Designing a minibinder against a Chthoniobacter flavus TPR repeat protein

A tryptophan, with its broad ring and hydrogen-bonding nitrogen, marked one end of the site on this target, a TPR repeat protein from Chthoniobacter flavus. It belonged to a helix lying beside a strand. All structures and effects on binding described here were computed predictions, and none was measured at the bench.

Target sequence, possibly a single domain: MSELDLIITVDTAVAHLAGAMGKRVWTLLPFVPDWRWGLHGDTTPWYPTMRLFRQKSAGDWEEVIERVRAELQAWASEGGGNS

Starting binder, 94 residues: PPPPPRPPRRVLLGLFTESIRREIAALDGRPISAVDEYRAEFEALDRLGDAADLDEPPADRAFDRLERRAAGRGRRRIRLFRRLYEFVAELMRQ

The two are predicted to dock like this:
């Protein structure tokens, strides 16, 4: 648990716990999310290490997953970029 | 001397939450109670994501069982999330 580099989860207490612990968290949100996540934006002031991936249309997780996949590729490349 | 090997990066995937499980049942036109038929498979995937062993045979079996039992749009949703699990496993092997 304490050695996690990234947590990817959906709109749950796990996301809030991980964010409160200062972990890097990518939180996937439905089109109409819980009020605490707000209505727009990909960050939250409550958890500086958290990034939000919002559905742009109800029920469309495919577009969200594709964005997450692209960010994972970038994240993996970032880790190898320091020679 | 060579630098120490970088430890494997660890990613936790927790995608099959209660809300997602409910969506899968709804996409298949099944009652919410049908999600309990897959509980062991979902729990196995949750544990493997936490342990960062995403390419283990139990994960493959869990997905195979889920995909065989789900139908139509529910199966498509499971396959969508499976692709992300597989992608992470590939990245962690690098």
């Amino acid at each position: 648990m304490s050695e996690l580099d990234l947590i990817i989860t959906v709109d749950t207490a796990v996301a809030h716990l991980a964010g409160a612990m200062g972990k890097r968290v990518w939180t996937l949100l439905p089109f109409v999310p819980d009020w605490r996540w707000g209505l727009h934006g990909d960050t939250t002031p409550w958890y500086p290490t958290m990034r939000l991936f919002r559905q742009k249309s109800a029920g469309d997780w495919e577009e969200v997953i594709e964005r997450v996949r692209a960010e994972l590729q970038a994240w993996a490349s970032e880790g190898g970029g320091n020679s | 001397p060579p630098p120490p090997p970088r430890p494997p990066r660890r990613v936790l995937l927790g995608l099959f939450t209660e809300s997602i499980r409910r969506e899968i049942a709804a996409l298949d036109g099944r009652p919410i109670s049908a999600v309990d038929e897959y509980r062991a498979e979902f729990e196995a995937l949750d544990r493997l994501g936490d342990a960062a062993d995403l390419d283990e045979p139990p994960a493959d079996r869990a997905f195979d069982r889920l995909e065989r039992r789900a139908a139509g749009r529910g199966r498509r949703r499971i396959r969508l999330f499976r692709r992300l699990y597989e992608f992470v496993a590939e990245l962690m092997r690098q």

The binder's first strand paired with target D5 to T9, while its fourth helix lay along target W61 to A76. At each step, a script made several swaps in the current lead, the best binder so far, so explanations for single swaps are inferences.

Step 1 combined R9E, R10Y, L12F and F87V. Binder R9 had hydrogen-bonded to the backbone of target W75 and A76. Strand residues R10 and L12 had touched target L4, and F87 had rested against target R69 and L72. The variant ranked far lower, with no reliable placement. Glutamate probably suited backbone carbonyls poorly, though no contacts could confirm this.

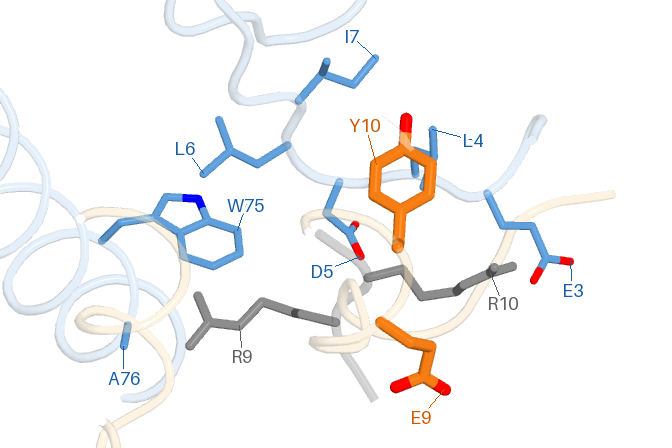
R9E and R10Y overlaid on the earlier pose near target D5, W75 and A76, with old side chains gray, new ones orange and target residues blue. These views use one predicted model apiece and draw its polar contacts as dashes; the description keeps to bonds found in a majority of the models.

Step 2 tried R9Y, L12A and E23S. Besides the R9 bonds, the binder had used L12 to cover target L4 and I7, and first-helix E23 to bond with target W61. This design underperformed in silico. Tyrosine kept packing without the hydrogen bonds, alanine lost target I7, and serine made no lasting contact. Several small losses may have added up.

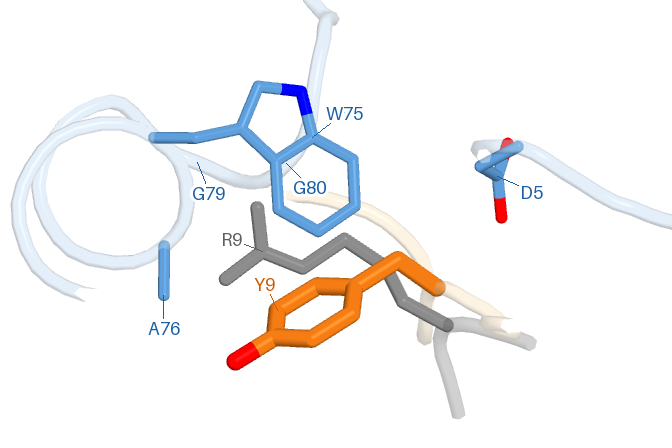
R9Y beside target D5, W75, A76 and G80.

Step 3 placed R76A, R77L and F87Y in the fourth helix. Binder R76 had no stable partner, R77 had touched target W61 and bonded to the G59 backbone, and F87 had met target R69 and L72. The ranking was about level, and the current lead stayed. Leucine retained only the W61 contact, while tyrosine packed as phenylalanine had, suggesting that the G59 bond was dispensable here.

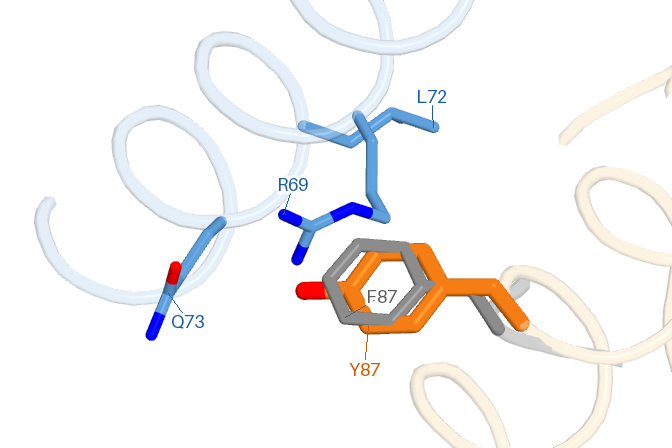
F87Y beside target R69, L72 and Q73.

Step 4 introduced P7S, V11I, G14N and F87Q. Binder loop residue P7 had no regular contact, V11 had touched target L6 and W75, G14 had bonded through its backbone to target I8 and T9, and F87 had covered target R69 and L72. The variant outperformed in silico and became the current lead. N14 added side-chain bonds to target T9 and T12 and extended the strand pairing to V10. Q87 kept its packing and bonded to target R69, while I11 kept valine's partners. The new hydrogen bonds plausibly contributed, though no swap was isolated.

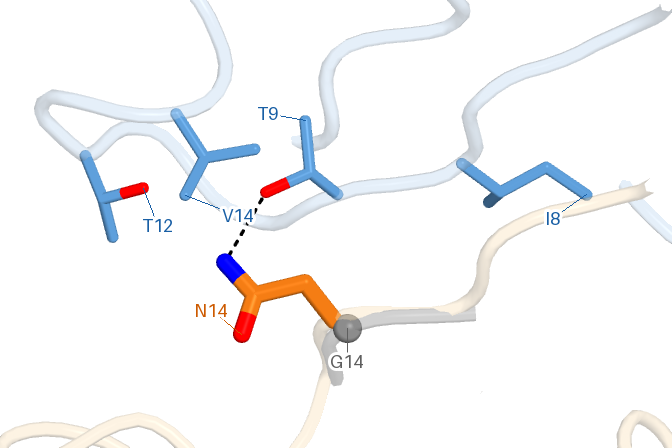
G14N beside target I8, T9, T12 and V14.

Step 5 made R9K, N14G, L15F and I20T. Binder R9 had bonded to target A76 and G80, and N14 to target T9 and T12. L15 had touched target I8, and I20 had bridged target V10 and W61. The result was a poorer predicted binder. The side-chain bonds disappeared and T20 only grazed V10, losses that apparently outweighed the wider packing of F15.

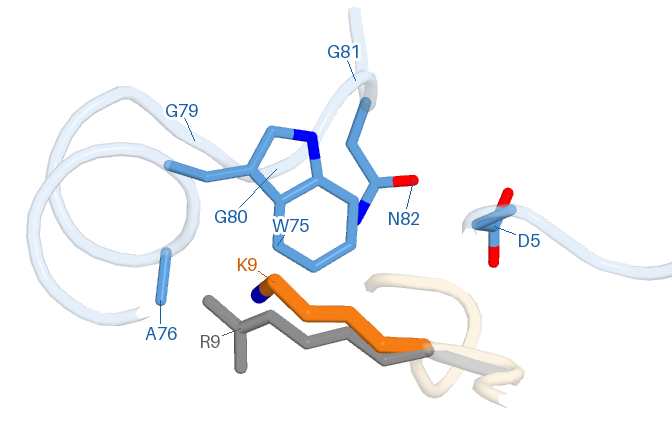
R9K beside target W75, A76 and G80.

Step 6 joined I20T, R77H and L91I. Binder I20 had lain against target V10 and W61, R77 against target G59 and W61, and L91 against target L72 and A76. It ranked lower. I91 kept the same neighbours, but H77 lacked the G59 bond and T20 scarcely reached V10. Threonine was probably too small and polar for that hydrophobic patch.

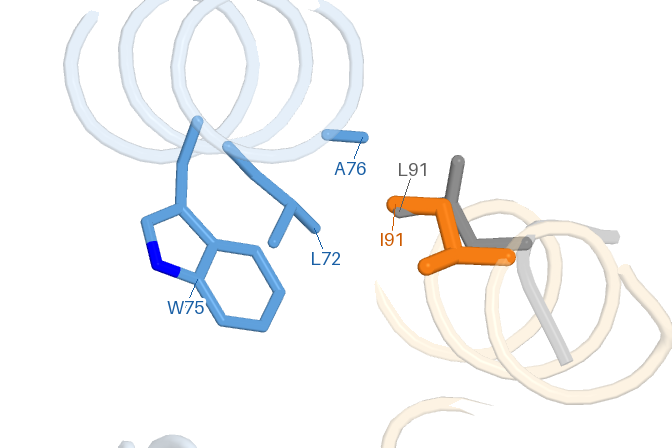
L91I beside target L72, W75 and A76.

Step 7 brought R9Q, I20L and V88I. Binder R9 had held the target backbone at A76 and G80, I20 had contacted target V10 and W61, and V88 had brushed target L72. The design underperformed by a wide margin in silico and could not be placed with confidence. Losing arginine was one possible cause, and altered hydrophobic shape another.

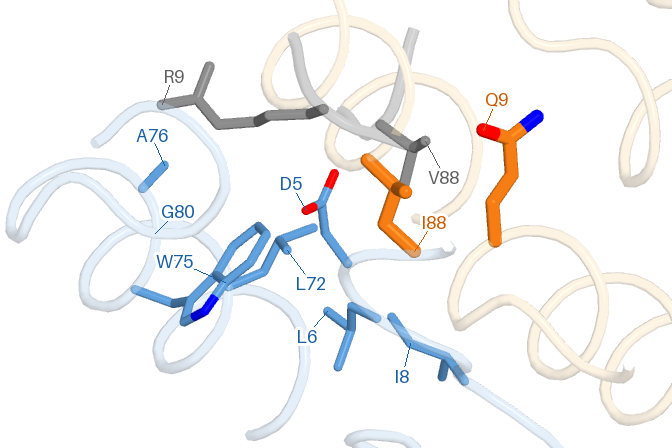
R9Q and V88I overlaid on the earlier pose near target L72, W75, A76 and G80.

Step 8 tested R9E, R10I, L13I and L15S. Binder R9 had sat against target W75 and A76, R10 against target L4, and both leucines against target I8. This was a far poorer predicted binder. Its position was uncertain, leaving charge reversal and lost hydrophobic cover as conjectures.

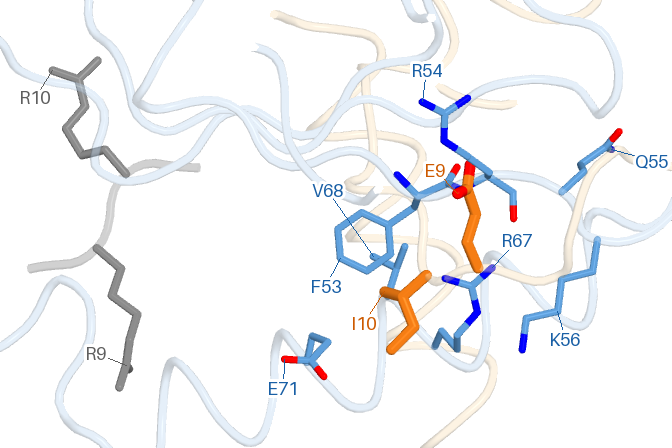
R9E and R10I overlaid on the earlier pose, with target F53, R54, R67 and E71 drawn.

Step 9 combined E43D, R77H and L80A. Binder E43, in the second helix, had no lasting target contact. R77 had met target G59 and W61, and L80 had touched target W61, E62 and I65. The variant ranked higher and became the current lead. H77 bonded to the backbone of target G59, W61 and E62, while A80 still touched E62 and I65. Since histidine had made no such bonds in step 6, the smaller neighbour may have given it room to settle.

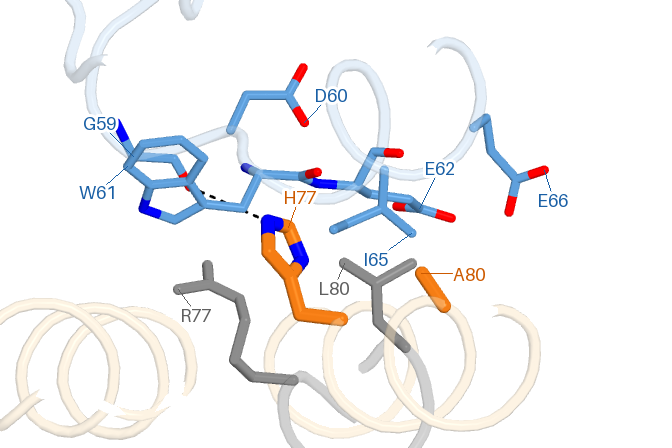
R77H and L80A beside target G59, W61, E62 and I65.

Step 10 made R76K, L84F and V88L. Binder R76 had by now formed a salt bridge with target E62, L84 had nestled among target I65, V68 and R69, and V88 had skimmed target L72. The design ranked far lower. F84 also reached target I8 and L72, and L88 packed against L72, but the salt bridge vanished and binder A80 lost target I65. Extra bulk may have unseated the helix even while adding contacts.

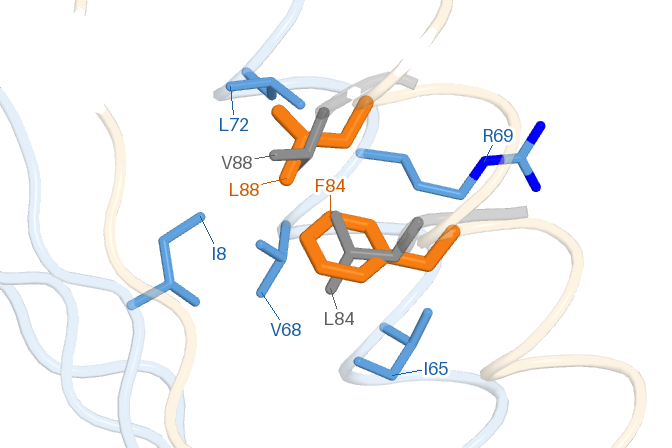
L84F and V88L beside target I8, I65, V68 and L72.

Step 11 tried E23D, A52E, Q87S and L91M. Binder E23 had bonded to target W61 and Q87 to target R69. Loop residue A52 had grazed target L4, and L91 had touched target L72 and A76. The variant underperformed in silico. D23 and M91 preserved their contacts, whereas E52 had none and S87 lost both the R69 bonds and the L72 packing. Serine was probably too short.

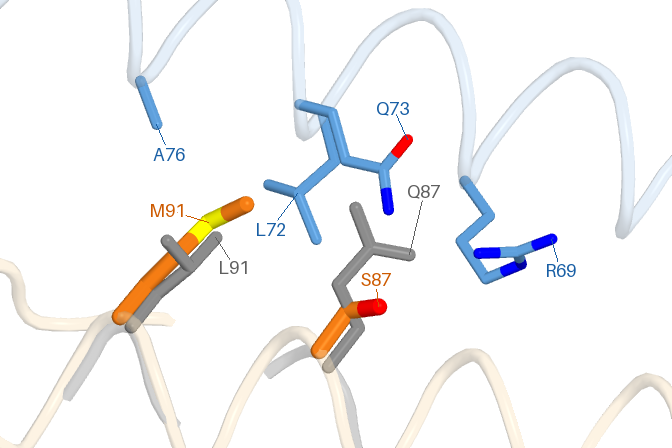
Q87S and L91M beside target R69, L72, Q73 and A76.

Step 12 introduced R6S, I11L and A80H. Binder R6 had touched target N82, I11 had met target L6 and W75, and A80 had faced target E62 and I65. A much poorer predicted binder resulted, without a dependable pose. Histidine might have crowded position 80, and leucine favors strands less than valine or isoleucine does, but the cause remained open.

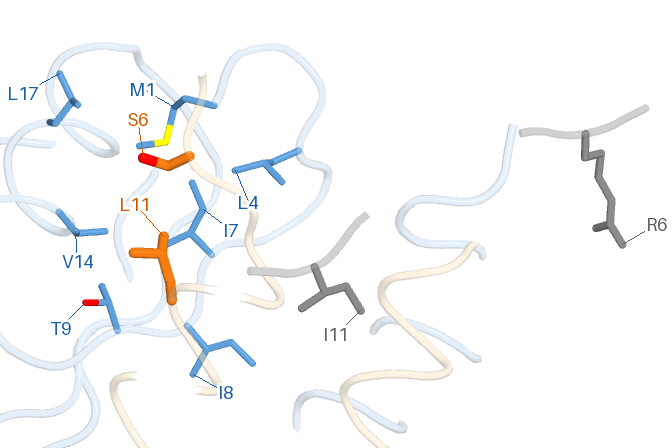
I11L and R6S overlaid on the earlier pose, with target L4, I7, I8 and T9 drawn.

Step 13 joined R9K, L12M, E23V and A52I. Binder R9 had bonded to target A76 and G80, and E23 to target W61. L12 had covered target L4 and I7, with A52 just reaching L4. It ranked lower. All the new side chains packed against the target, but K9 and V23 made no hydrogen bonds, and packing seemingly could not replace them.

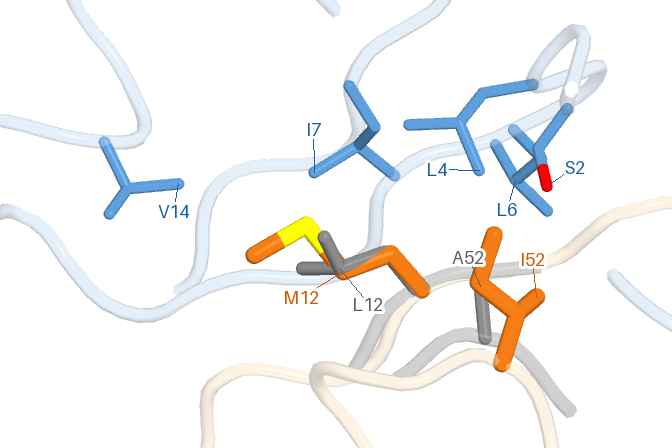
L12M and A52I beside target L4, L6 and I7.

Step 14 tested P8K, L15D and R83Y. Binder P8 had brushed target D5, L15 had covered target I8 and T9, and R83 had formed a salt bridge with target E66 close to the like-charged R69. The design underperformed heavily in silico. D15 bonded to target T12 and Y83 to target R69, but the pose shifted, the salt bridge went, and binder N14 lost its bonds to V10 and T12. Aspartate may have competed with N14 for T12.

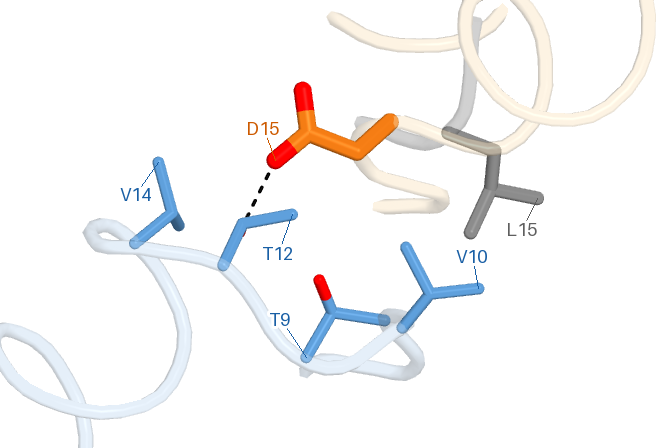
L15D near target T9, V10 and T12, with the old binder overlaid on the new pose.

Step 15 made N14G, R76G and V88Y. Binder N14 had bonded along target I8 to V10 and to T12, R76 had paired with target E62, and V88 had lightly met target L72. The ranking fell far lower. Both glycines made only glancing contact, Y88 found no stable partner, and binder L15, I20 and F81 each lost packing. Glycine's flexibility and missing side chain likely loosened both strand and helix.

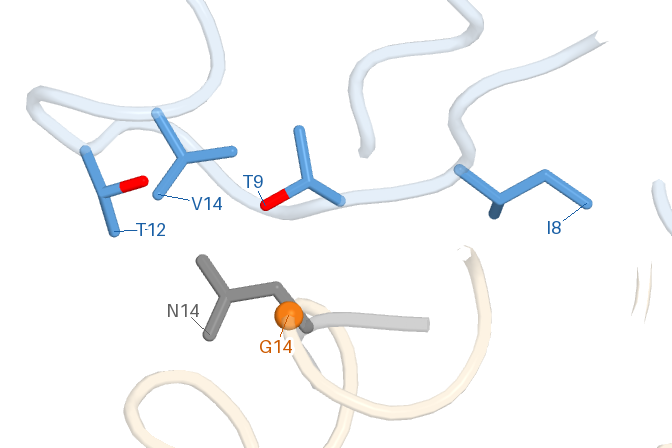
N14G beside target I8, T9, T12 and V14.

Step 16 combined R6K, R10Q, L15K and L84R. Binder R6 had touched target N82, and R10 target L4. L15 had lain on target I8 and T9, and L84 on target I65, V68 and R69. This was a far poorer predicted binder, with no trustworthy placement. Putting charges against hydrophobic surfaces, one beside positive R69, was a plausible cause.

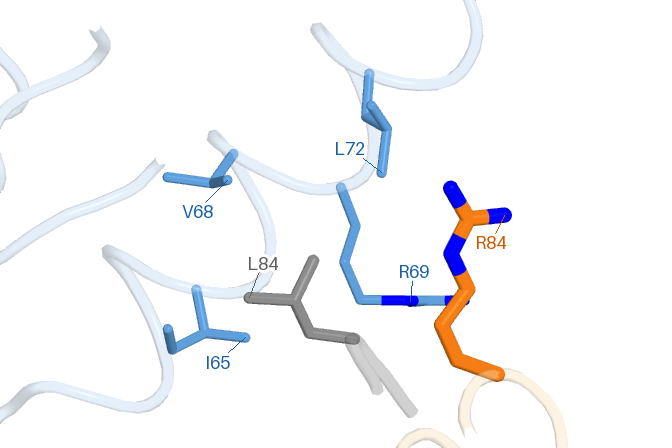
L84R overlaid on the earlier pose near target I65, V68, R69 and L72.

The best design overall came from step 9 and carried P7S, V11I, G14N, E43D, R77H, L80A and F87Q. It ranked far higher than the start, with a confidently predicted interface.

Final sequence: PPPPPRSPRRILLNLFTESIRREIAALDGRPISAVDEYRAEFDALDRLGDAADLDEPPADRAFDRLERRAAGRGRRHIRAFRRLYEQVAELMRQ

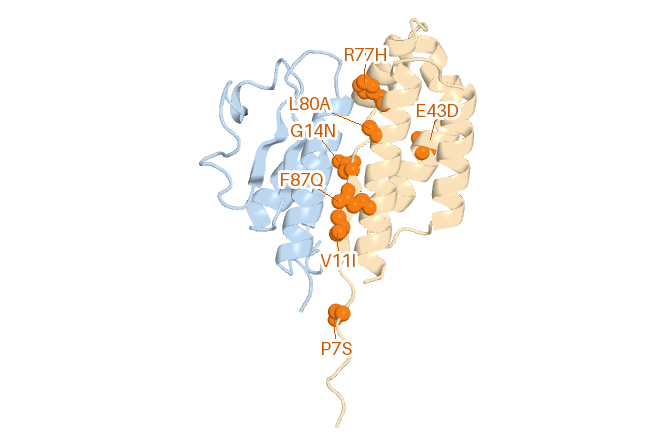
The final complex, with the target pale blue, the binder pale orange and side chains that differ from the start as orange spheres.

The predictions favored a binder strand, positions 10 to 14, paired with target D5 to V10. It carried isoleucine at 11, leucines at 12 and 13, and asparagine at 14 to bond with target T9 and T12. Around it, the preferred binder had R9 bonding to the target backbone at A76 and G80, L15 covering target I8, I20 bridging target V10 and W61, and E23 bonding to W61.

On the binder's fourth helix, the predictions favored histidine at 77 together with a small residue at 80, leucines at 84 and 91 against the target's hydrophobic helix face, and glutamine at 87 to reach target R69. Arginines at 76 and 83 complemented target E62 and E66. Designs ranked lower when they replaced binder R9 or I20, returned 14 to glycine, put charge at 15 or 84, or enlarged 84 or 88. Those swaps always came with others, so they marked patterns to avoid rather than separately established causes.